Interviewer: The starting design is a 94-residue minibinder against the plasmid stabilization system protein ParE from Bacteroidota.

Target: MAKEIIWTKRAISKFERIATYLEDHWSFNTAREFAIRTHQIIEIISEHPEIGTLEHAQNNIRGFKLTKHNRLFYRVSQKQIIILNLFDNRRNPSNKSF

Starting design: DEHEEEEEDEEEEARRTELESEYEEEFEEAFREFLRILREALAKLDEEDEDEEDEEEEEEVLREANKALRAAMKAFAKSEDEYEEVLKRLAKKQ

Predicted starting complex, target first:
């Protein structure tokens, strides 16, 4: 069964900031495409958590490349997928905390 | 007649573009509502200093933001039925 998706405060904030950046500096359509891609991949991750690259085995943290500019980090637990962070290499590539 | 295949491709492309436009309009409406709700929740989280904020209120705002995200994903799913299979196939190939 699909696991429950839980977004952390950090992940929600990063999603909003990336979407806003794309809308302001590119277009509404670019921001929309980012949101669609994120939703679609998270739905797939909820059913197939193993598709992301294992980044931290001890905490079961995986990463997945959403686009050439964006990476999603998540933790897999027994019942939940916890969305930890979203990263955009155009906005702030040095901020890579989990 | 030698353009028959090209004409069919162009006609099919135009129909696909029209369908994408109709889908895009529905999705844009859902996306705008999603962003509005999300930004409202984040504004509340940003107003409250984490060190000085009531933990119960912050948790409630976070729960509301998660509800908004789930609601938007349901709206996306209603608009995305045609694309879900493609994305799942792509994920399986990885």
């Amino acid at each position: 069964m699909a696991k429950e998706i839980i977004w952390t405060k950090r992940a929600i904030s990063k999603f909003e900031r990336i979407a806003t950046y794309l809308e302001d500096h590119w277009s509404f359509n670019t921001a929309r495409e980012f949101a669609i891609r994120t939703h679609q991949i998270i739905e797939i991750i909820s059913e197939h958590p193993e598709i992301g690259t294992l980044e931290h085995a001890q905490n079961n943290i995986r990463g997945f490349k959403l686009t050439k500019h964006n990476r999603l980090f998540y933790r897999v637990s027994q019942k939940q997928i916890i969305i930890l962070n979203l990263f955009d290499n155009r906005r702030n590539p040095s901020n890579k905390s989990f | 007649d030698e353009h028959e295949e090209e004409e069919e491709d162009e006609e099919e492309e135009a129909r696909r573009t029209e369908l994408e436009s109709e889908y895009e309009e529905e999705f844009e409406e859902a996306f705008r509502e999603f962003l509005r709700i999300l930004r409202e929740a984040l504004a509340k989280l940003d107003e409250e200093d984490e060190d000085e904020e009531d933990e119960e209120e912050e948790e409630e705002v976070l729960r509301e933001a998660n509800k908004a995200l789930r609601a938007a994903m349901k709206a996306f799913a209603k608009s995305e039925d045609e694309y879900e299979e493609v994305l799942k196939r792509l994920a399986k190939k990885q």

How does it sit?

Designer: All structures and outcomes here are computed, not measured. The binder's first helix lies along the target from Lys9 to Ile36, and its second meets target Trp7, Ile36 and His39. Each candidate is compared with the incumbent, the best design so far.

Interviewer: In the second helix, binder Asn66 rests against target Trp7 and hydrogen-bonds to its backbone. What does N66Y do?

Designer: It ranks far worse, and the binder cannot be placed reliably. The bulky ring probably cannot reproduce the amide's backbone bond.

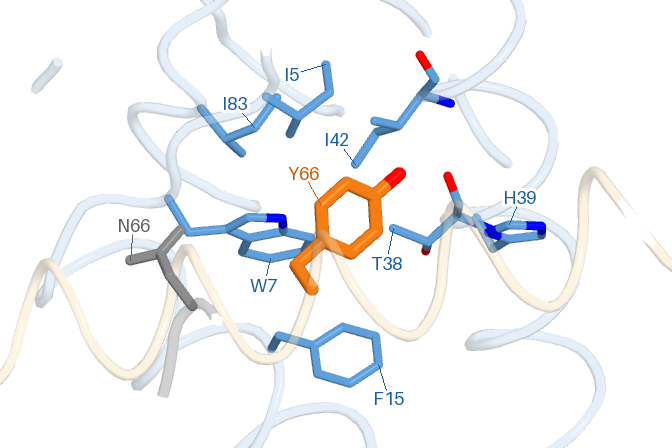
N66Y laid onto the earlier pose, with the old side chain gray, the new one orange and target residues, including Ile5 and Trp7, blue. Dashes in these pictures mark polar contacts in a single prediction; the description keeps to bonds found in a majority of the models.

Interviewer: One turn along, Arg70 only grazes target Glu4 and Ile5. And R70N?

Designer: That candidate ranks higher and becomes the incumbent. Asn70 hydrogen-bonds to the backbone of target Ile5, suggesting that a short amide suits this strand's exposed backbone.

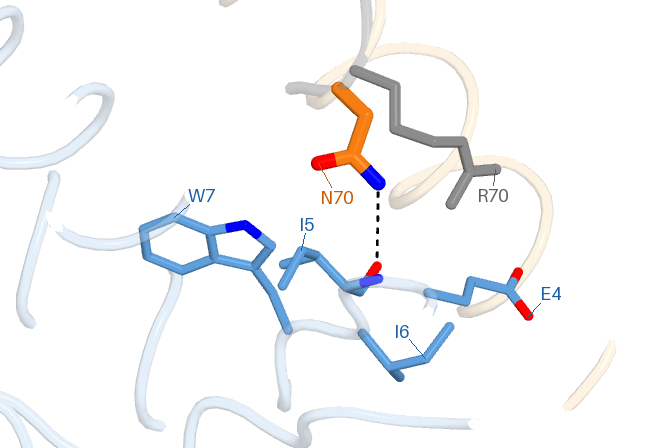
R70N beside target Glu4, Ile5, Ile6 and Trp7.

Interviewer: First-helix Leu42 contacts target Ile12, Ser13 and Glu16. How does L42F fare?

Designer: It ranks about level, so leucine stays. The ring keeps only Ser13 of those partners. At target Lys9, a new backbone hydrogen bond involving binder Leu45 may offset a lost salt bridge from binder Asp46.

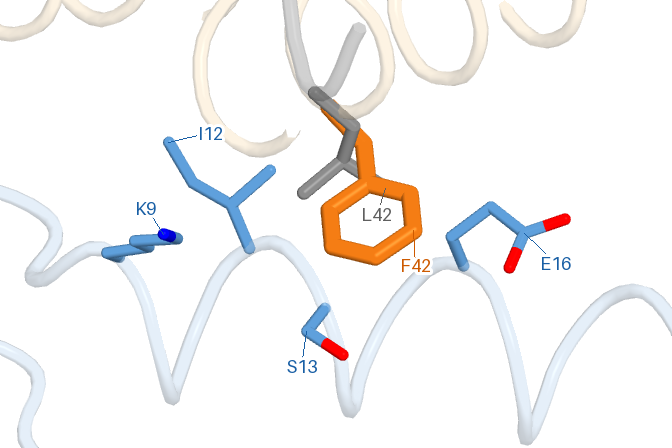
L42F with target Ile12, Ser13 and Glu16.

Interviewer: Nearby, binder Arg39 forms a salt bridge with target Glu16 and a hydrogen bond with Thr20. What about R39K?

Designer: It underperforms in silico. Lysine still touches Glu16 but makes neither bond, so arginine's forked tip likely matters beyond its charge.

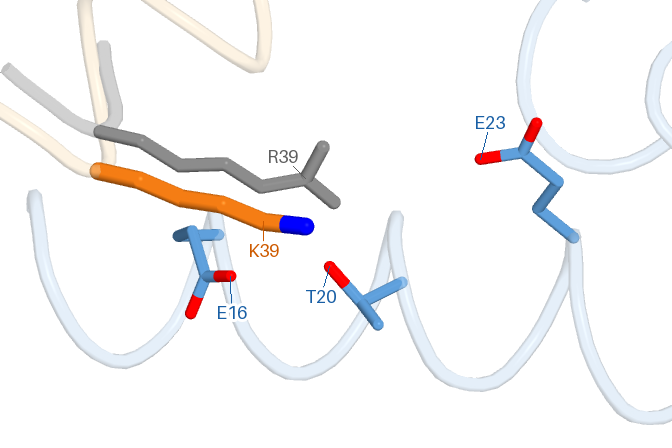
R39K with target Glu16, Thr20 and Glu23.

Interviewer: Glu52, in a binder loop, has no lasting target contact. What happens with E52G?

Designer: The candidate ranks lower. Glycine has no lasting contact either, and the interface doesn't explain the drop. Extra loop flexibility is one possibility.

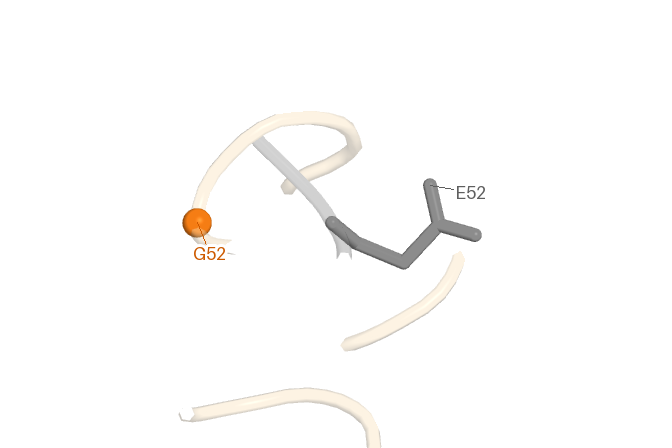
E52G, with no target residue close enough to draw.

Interviewer: First-helix Leu35 brushes target Ala19 and Glu23. How does L35Y compare?

Designer: It ranks worse, although tyrosine meets Ala19 and hydrogen-bonds to target Thr20. Perhaps accommodating a large ring with a polar tip costs more than those contacts return.

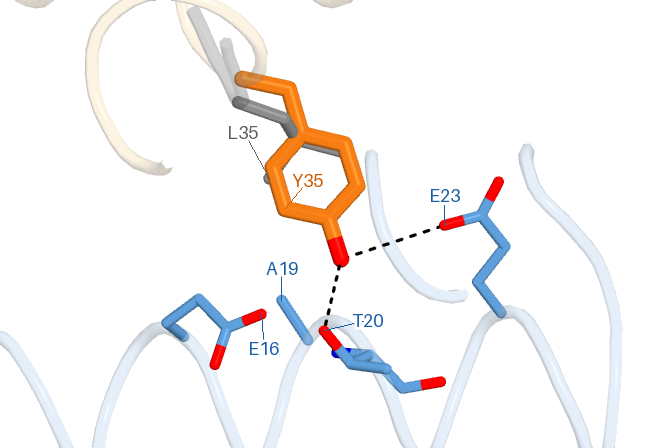
L35Y near target Ala19, Thr20 and Glu23.

Interviewer: In the incumbent, Asn66 touches target Ile6 and Trp7 and retains its backbone bond. What of N66I?

Designer: It underperforms badly in silico, with no dependable binding arrangement. Isoleucine is much smaller than tyrosine, so the missing amide is the likelier shared cause.

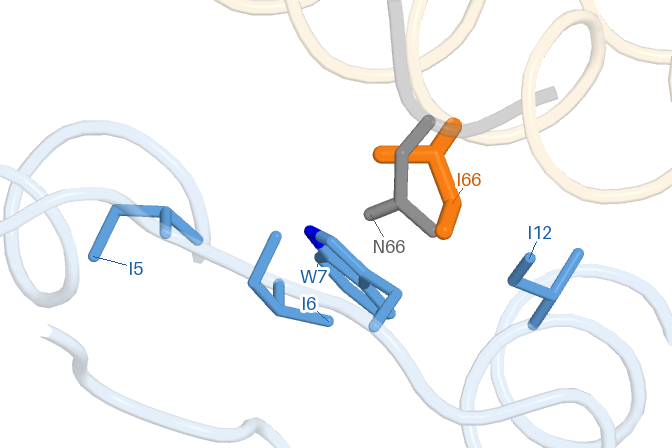
N66I beside target Ile5, Ile6 and Trp7.

Interviewer: Second-helix Ala77 sits against target His39. And A77L?

Designer: The ranking hardly moves, and alanine stays. Leucine adds target Ile36, but losses elsewhere, including binder Asn70's backbone bond, may cancel the gain.

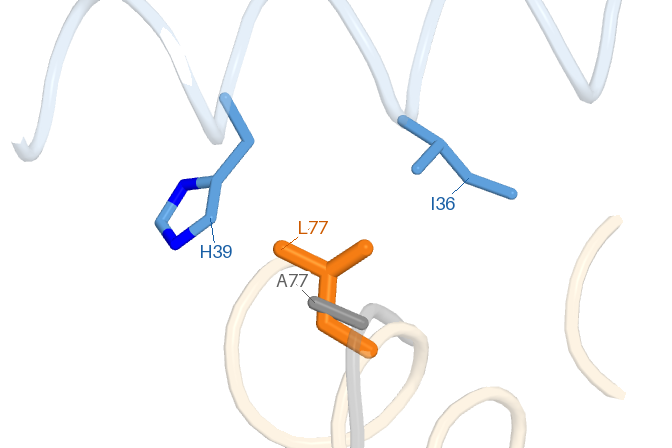
A77L with target Ile36 and His39.

Interviewer: First-helix Phe31 nestles among target Phe28, Ala31, Arg32 and Ala35. What does F31D give?

Designer: A far lower rank, and no trustworthy placement. Presumably a small charged group cannot cover this largely nonpolar patch and resists burial there.

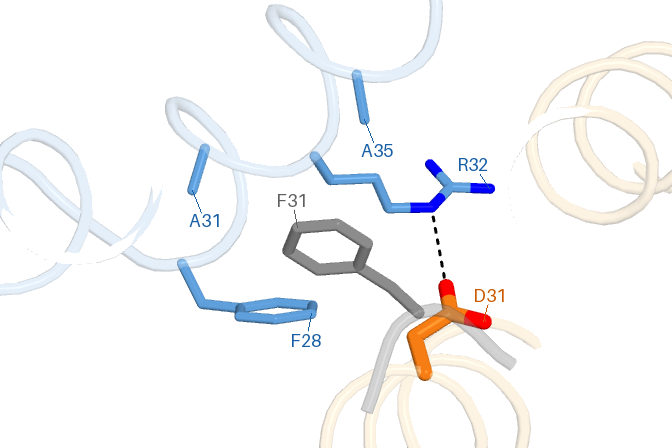
F31D with target Phe28, Ala31, Arg32 and Ala35.

Interviewer: On the same helix, Leu38 leans on target Phe15 and Glu16. How about L38A?

Designer: This substitution ranks worse. Alanine only skims target Ile12 and Glu16, and is probably too short to fill the space beside Phe15.

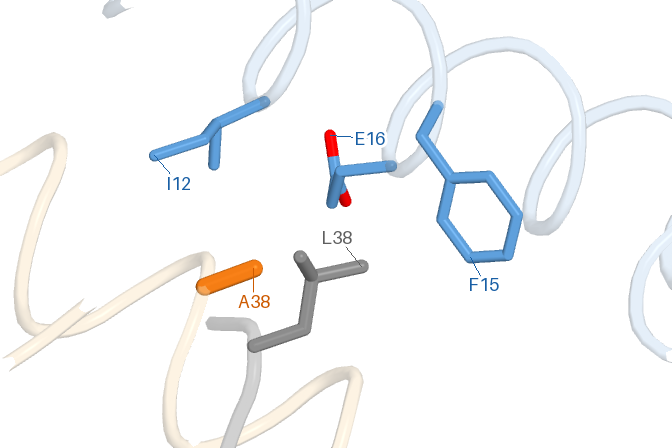
L38A near target Ile12, Phe15 and Glu16.

Interviewer: Back at binder Leu35, with its faint contact to target Ala19 and Glu23, what does L35K do?

Designer: It underperforms in silico. Lysine forms a salt bridge with Glu23, but binder Phe31 and Leu42 lose some packing, which may outweigh it.

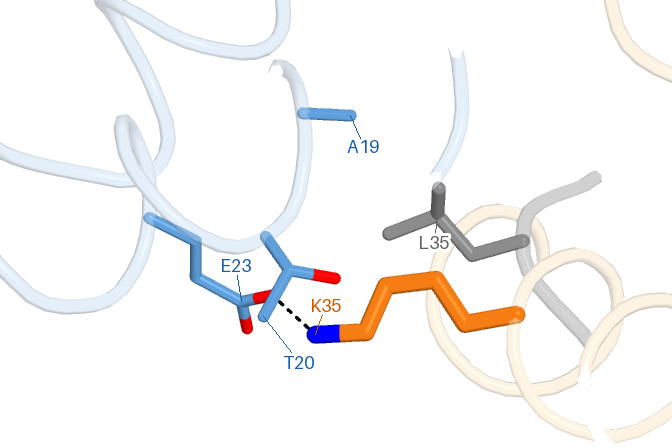
L35K with target Ala19, Thr20 and Glu23.

Interviewer: Second-helix Leu62 lightly touches target Trp7, Thr8, Lys9 and Ile12. And L62K?

Designer: Roughly a tie, so the incumbent stands. Lysine finds no consistent partner, suggesting that this position contributes little.

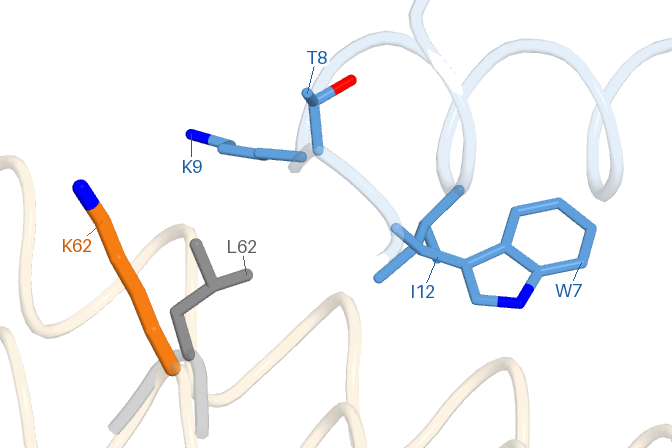
L62K near target Trp7, Thr8, Lys9 and Ile12.

Interviewer: Binder Asn70 holds the backbone of target Ile5. How does N70E fare?

Designer: It ranks lower. Glutamate makes no stable contact, perhaps because it is longer and, unlike asparagine, cannot donate a side-chain hydrogen bond.

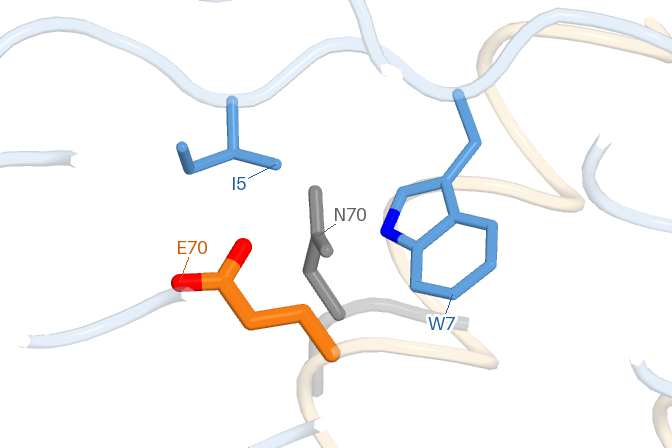
N70E beside target Ile5 and Trp7.

Interviewer: First-helix Leu45 lies against target Lys9. What about L45E?

Designer: That ranks far worse, leaving the binder's position uncertain. Opposite charges might look attractive, but leucine probably covers the hydrocarbon stem of Lys9, a job glutamate does poorly.

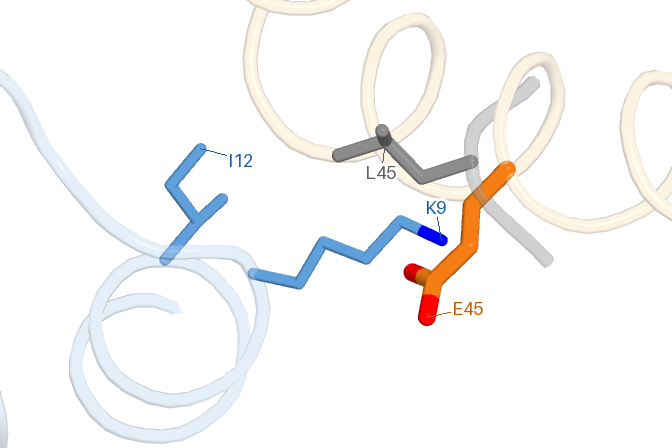
L45E with target Lys9 and Ile12.

Interviewer: Earlier in that helix, binder Glu28 touches target Phe28. What does E28S do?

Designer: It outperforms the incumbent in silico and is carried forward with R70N. Serine keeps the Phe28 contact and adds a hydrogen bond to target Arg32, the likely source of the gain.

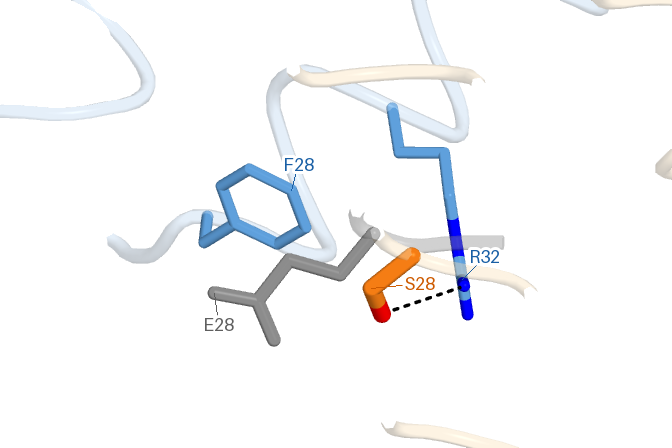
E28S with target Phe28 and Arg32.

Interviewer: Binder Leu38 still meets target Phe15 and Glu16. And L38R?

Designer: The candidate ranks lower. Arginine keeps Phe15 and bonds to the backbone of target Ile12, but binder Arg39 loses its bond to target Thr20, and binder Leu69 leaves target Trp7. Taken with the alanine result, this suggests a site for a medium-sized nonpolar residue.

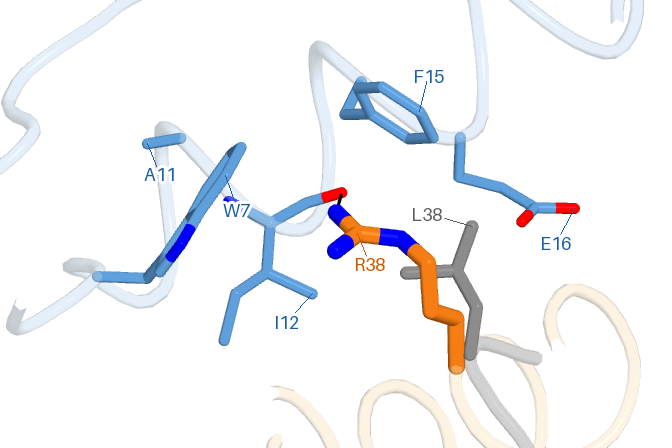
L38R among target Trp7, Ile12, Phe15 and Glu16.

Interviewer: What if binder Leu35, still only skirting target Ala19 and Glu23, takes the substitution L35M?

Designer: It ranks about the same and isn't kept. Methionine settles against Ala19, while binder Arg39 loses a salt bridge to Glu23, plausibly an even trade.

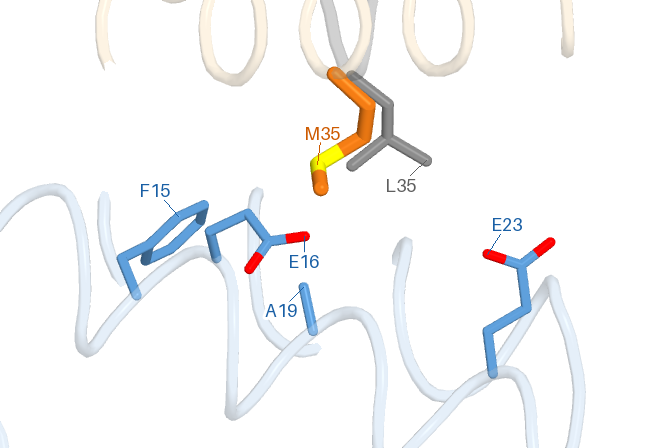
L35M near target Glu16, Ala19 and Glu23.

Interviewer: Second-helix Glu80 contacts target Ile36 and forms a salt bridge with target Arg32. How does E80Y compare?

Designer: It ranks better and joins the incumbent. Tyrosine gives up the salt bridge but keeps Ile36, and binder Phe27 gains contact with both target residues. The two rings may cover this patch more snugly.

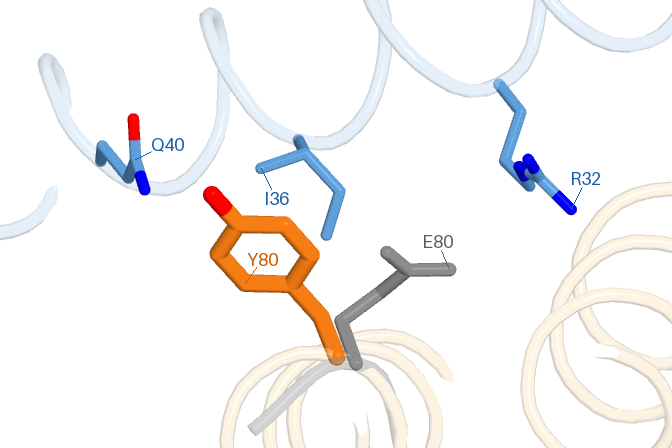
E80Y with target Arg32, Ile36 and Gln40.

Interviewer: With Tyr80 in place, binder Leu35 remains at the fringe of target Ala19 and Glu23. What does L35M do now?

Designer: The rank is essentially unchanged, so leucine stays. Methionine reaches target Glu16 and Ala19, but binder Arg39 again loses its bridge to Glu23, which may balance that.

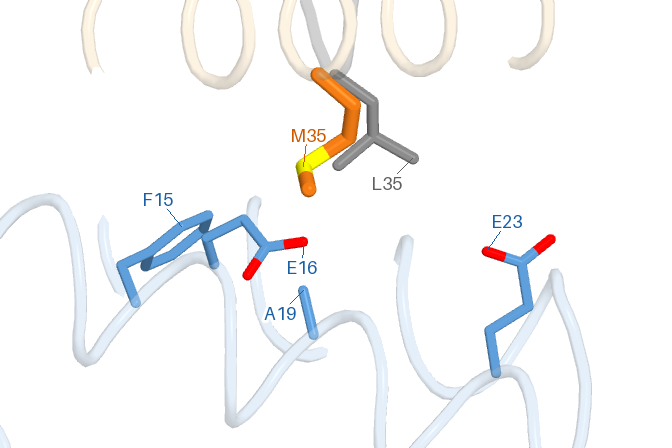
L35M beside target Phe15, Glu16, Ala19 and Glu23.

Interviewer: Which design comes out best overall?

Designer: The one carrying E28S, R70N and E80Y. It ranks far higher than the start, and its interface is predicted with confidence.

Final design: DEHEEEEEDEEEEARRTELESEYEEEFSEAFREFLRILREALAKLDEEDEDEEDEEEEEEVLREANKALNAAMKAFAKSYDEYEEVLKRLAKKQ

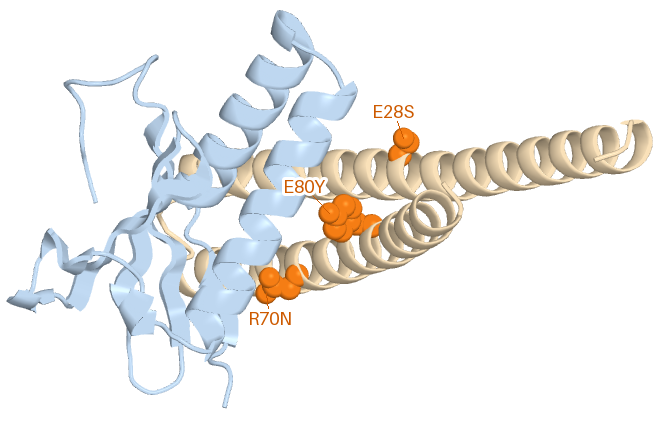
The whole final complex, with the target pale blue, the binder pale orange and side chains that differ from the start as orange spheres.

Interviewer: So what does this target want from a binder?

Designer: The predictions favor short amides at binder positions 66 and 70, bonding to the target backbone at Trp7 and Ile5. Along the first helix they favor nonpolar coverage from Phe31, Leu38 and Leu45, with Arg39 engaging target Glu16, Thr20 and Glu23. Around target Arg32 and Ile36, they prefer a small hydrogen-bonding residue at binder position 28 and an aromatic one at 80.

Binder positions 42, 62 and 77 tolerate the substitutions tried, and 35 accepts leucine or methionine. The predictions argue against replacing Asn66, putting charge at 31, 38, 45 or 70, shrinking Leu38, swapping Arg39 for lysine, or placing glycine at 52. They also disfavor tyrosine or lysine at 35, even though each adds a polar bond to the target.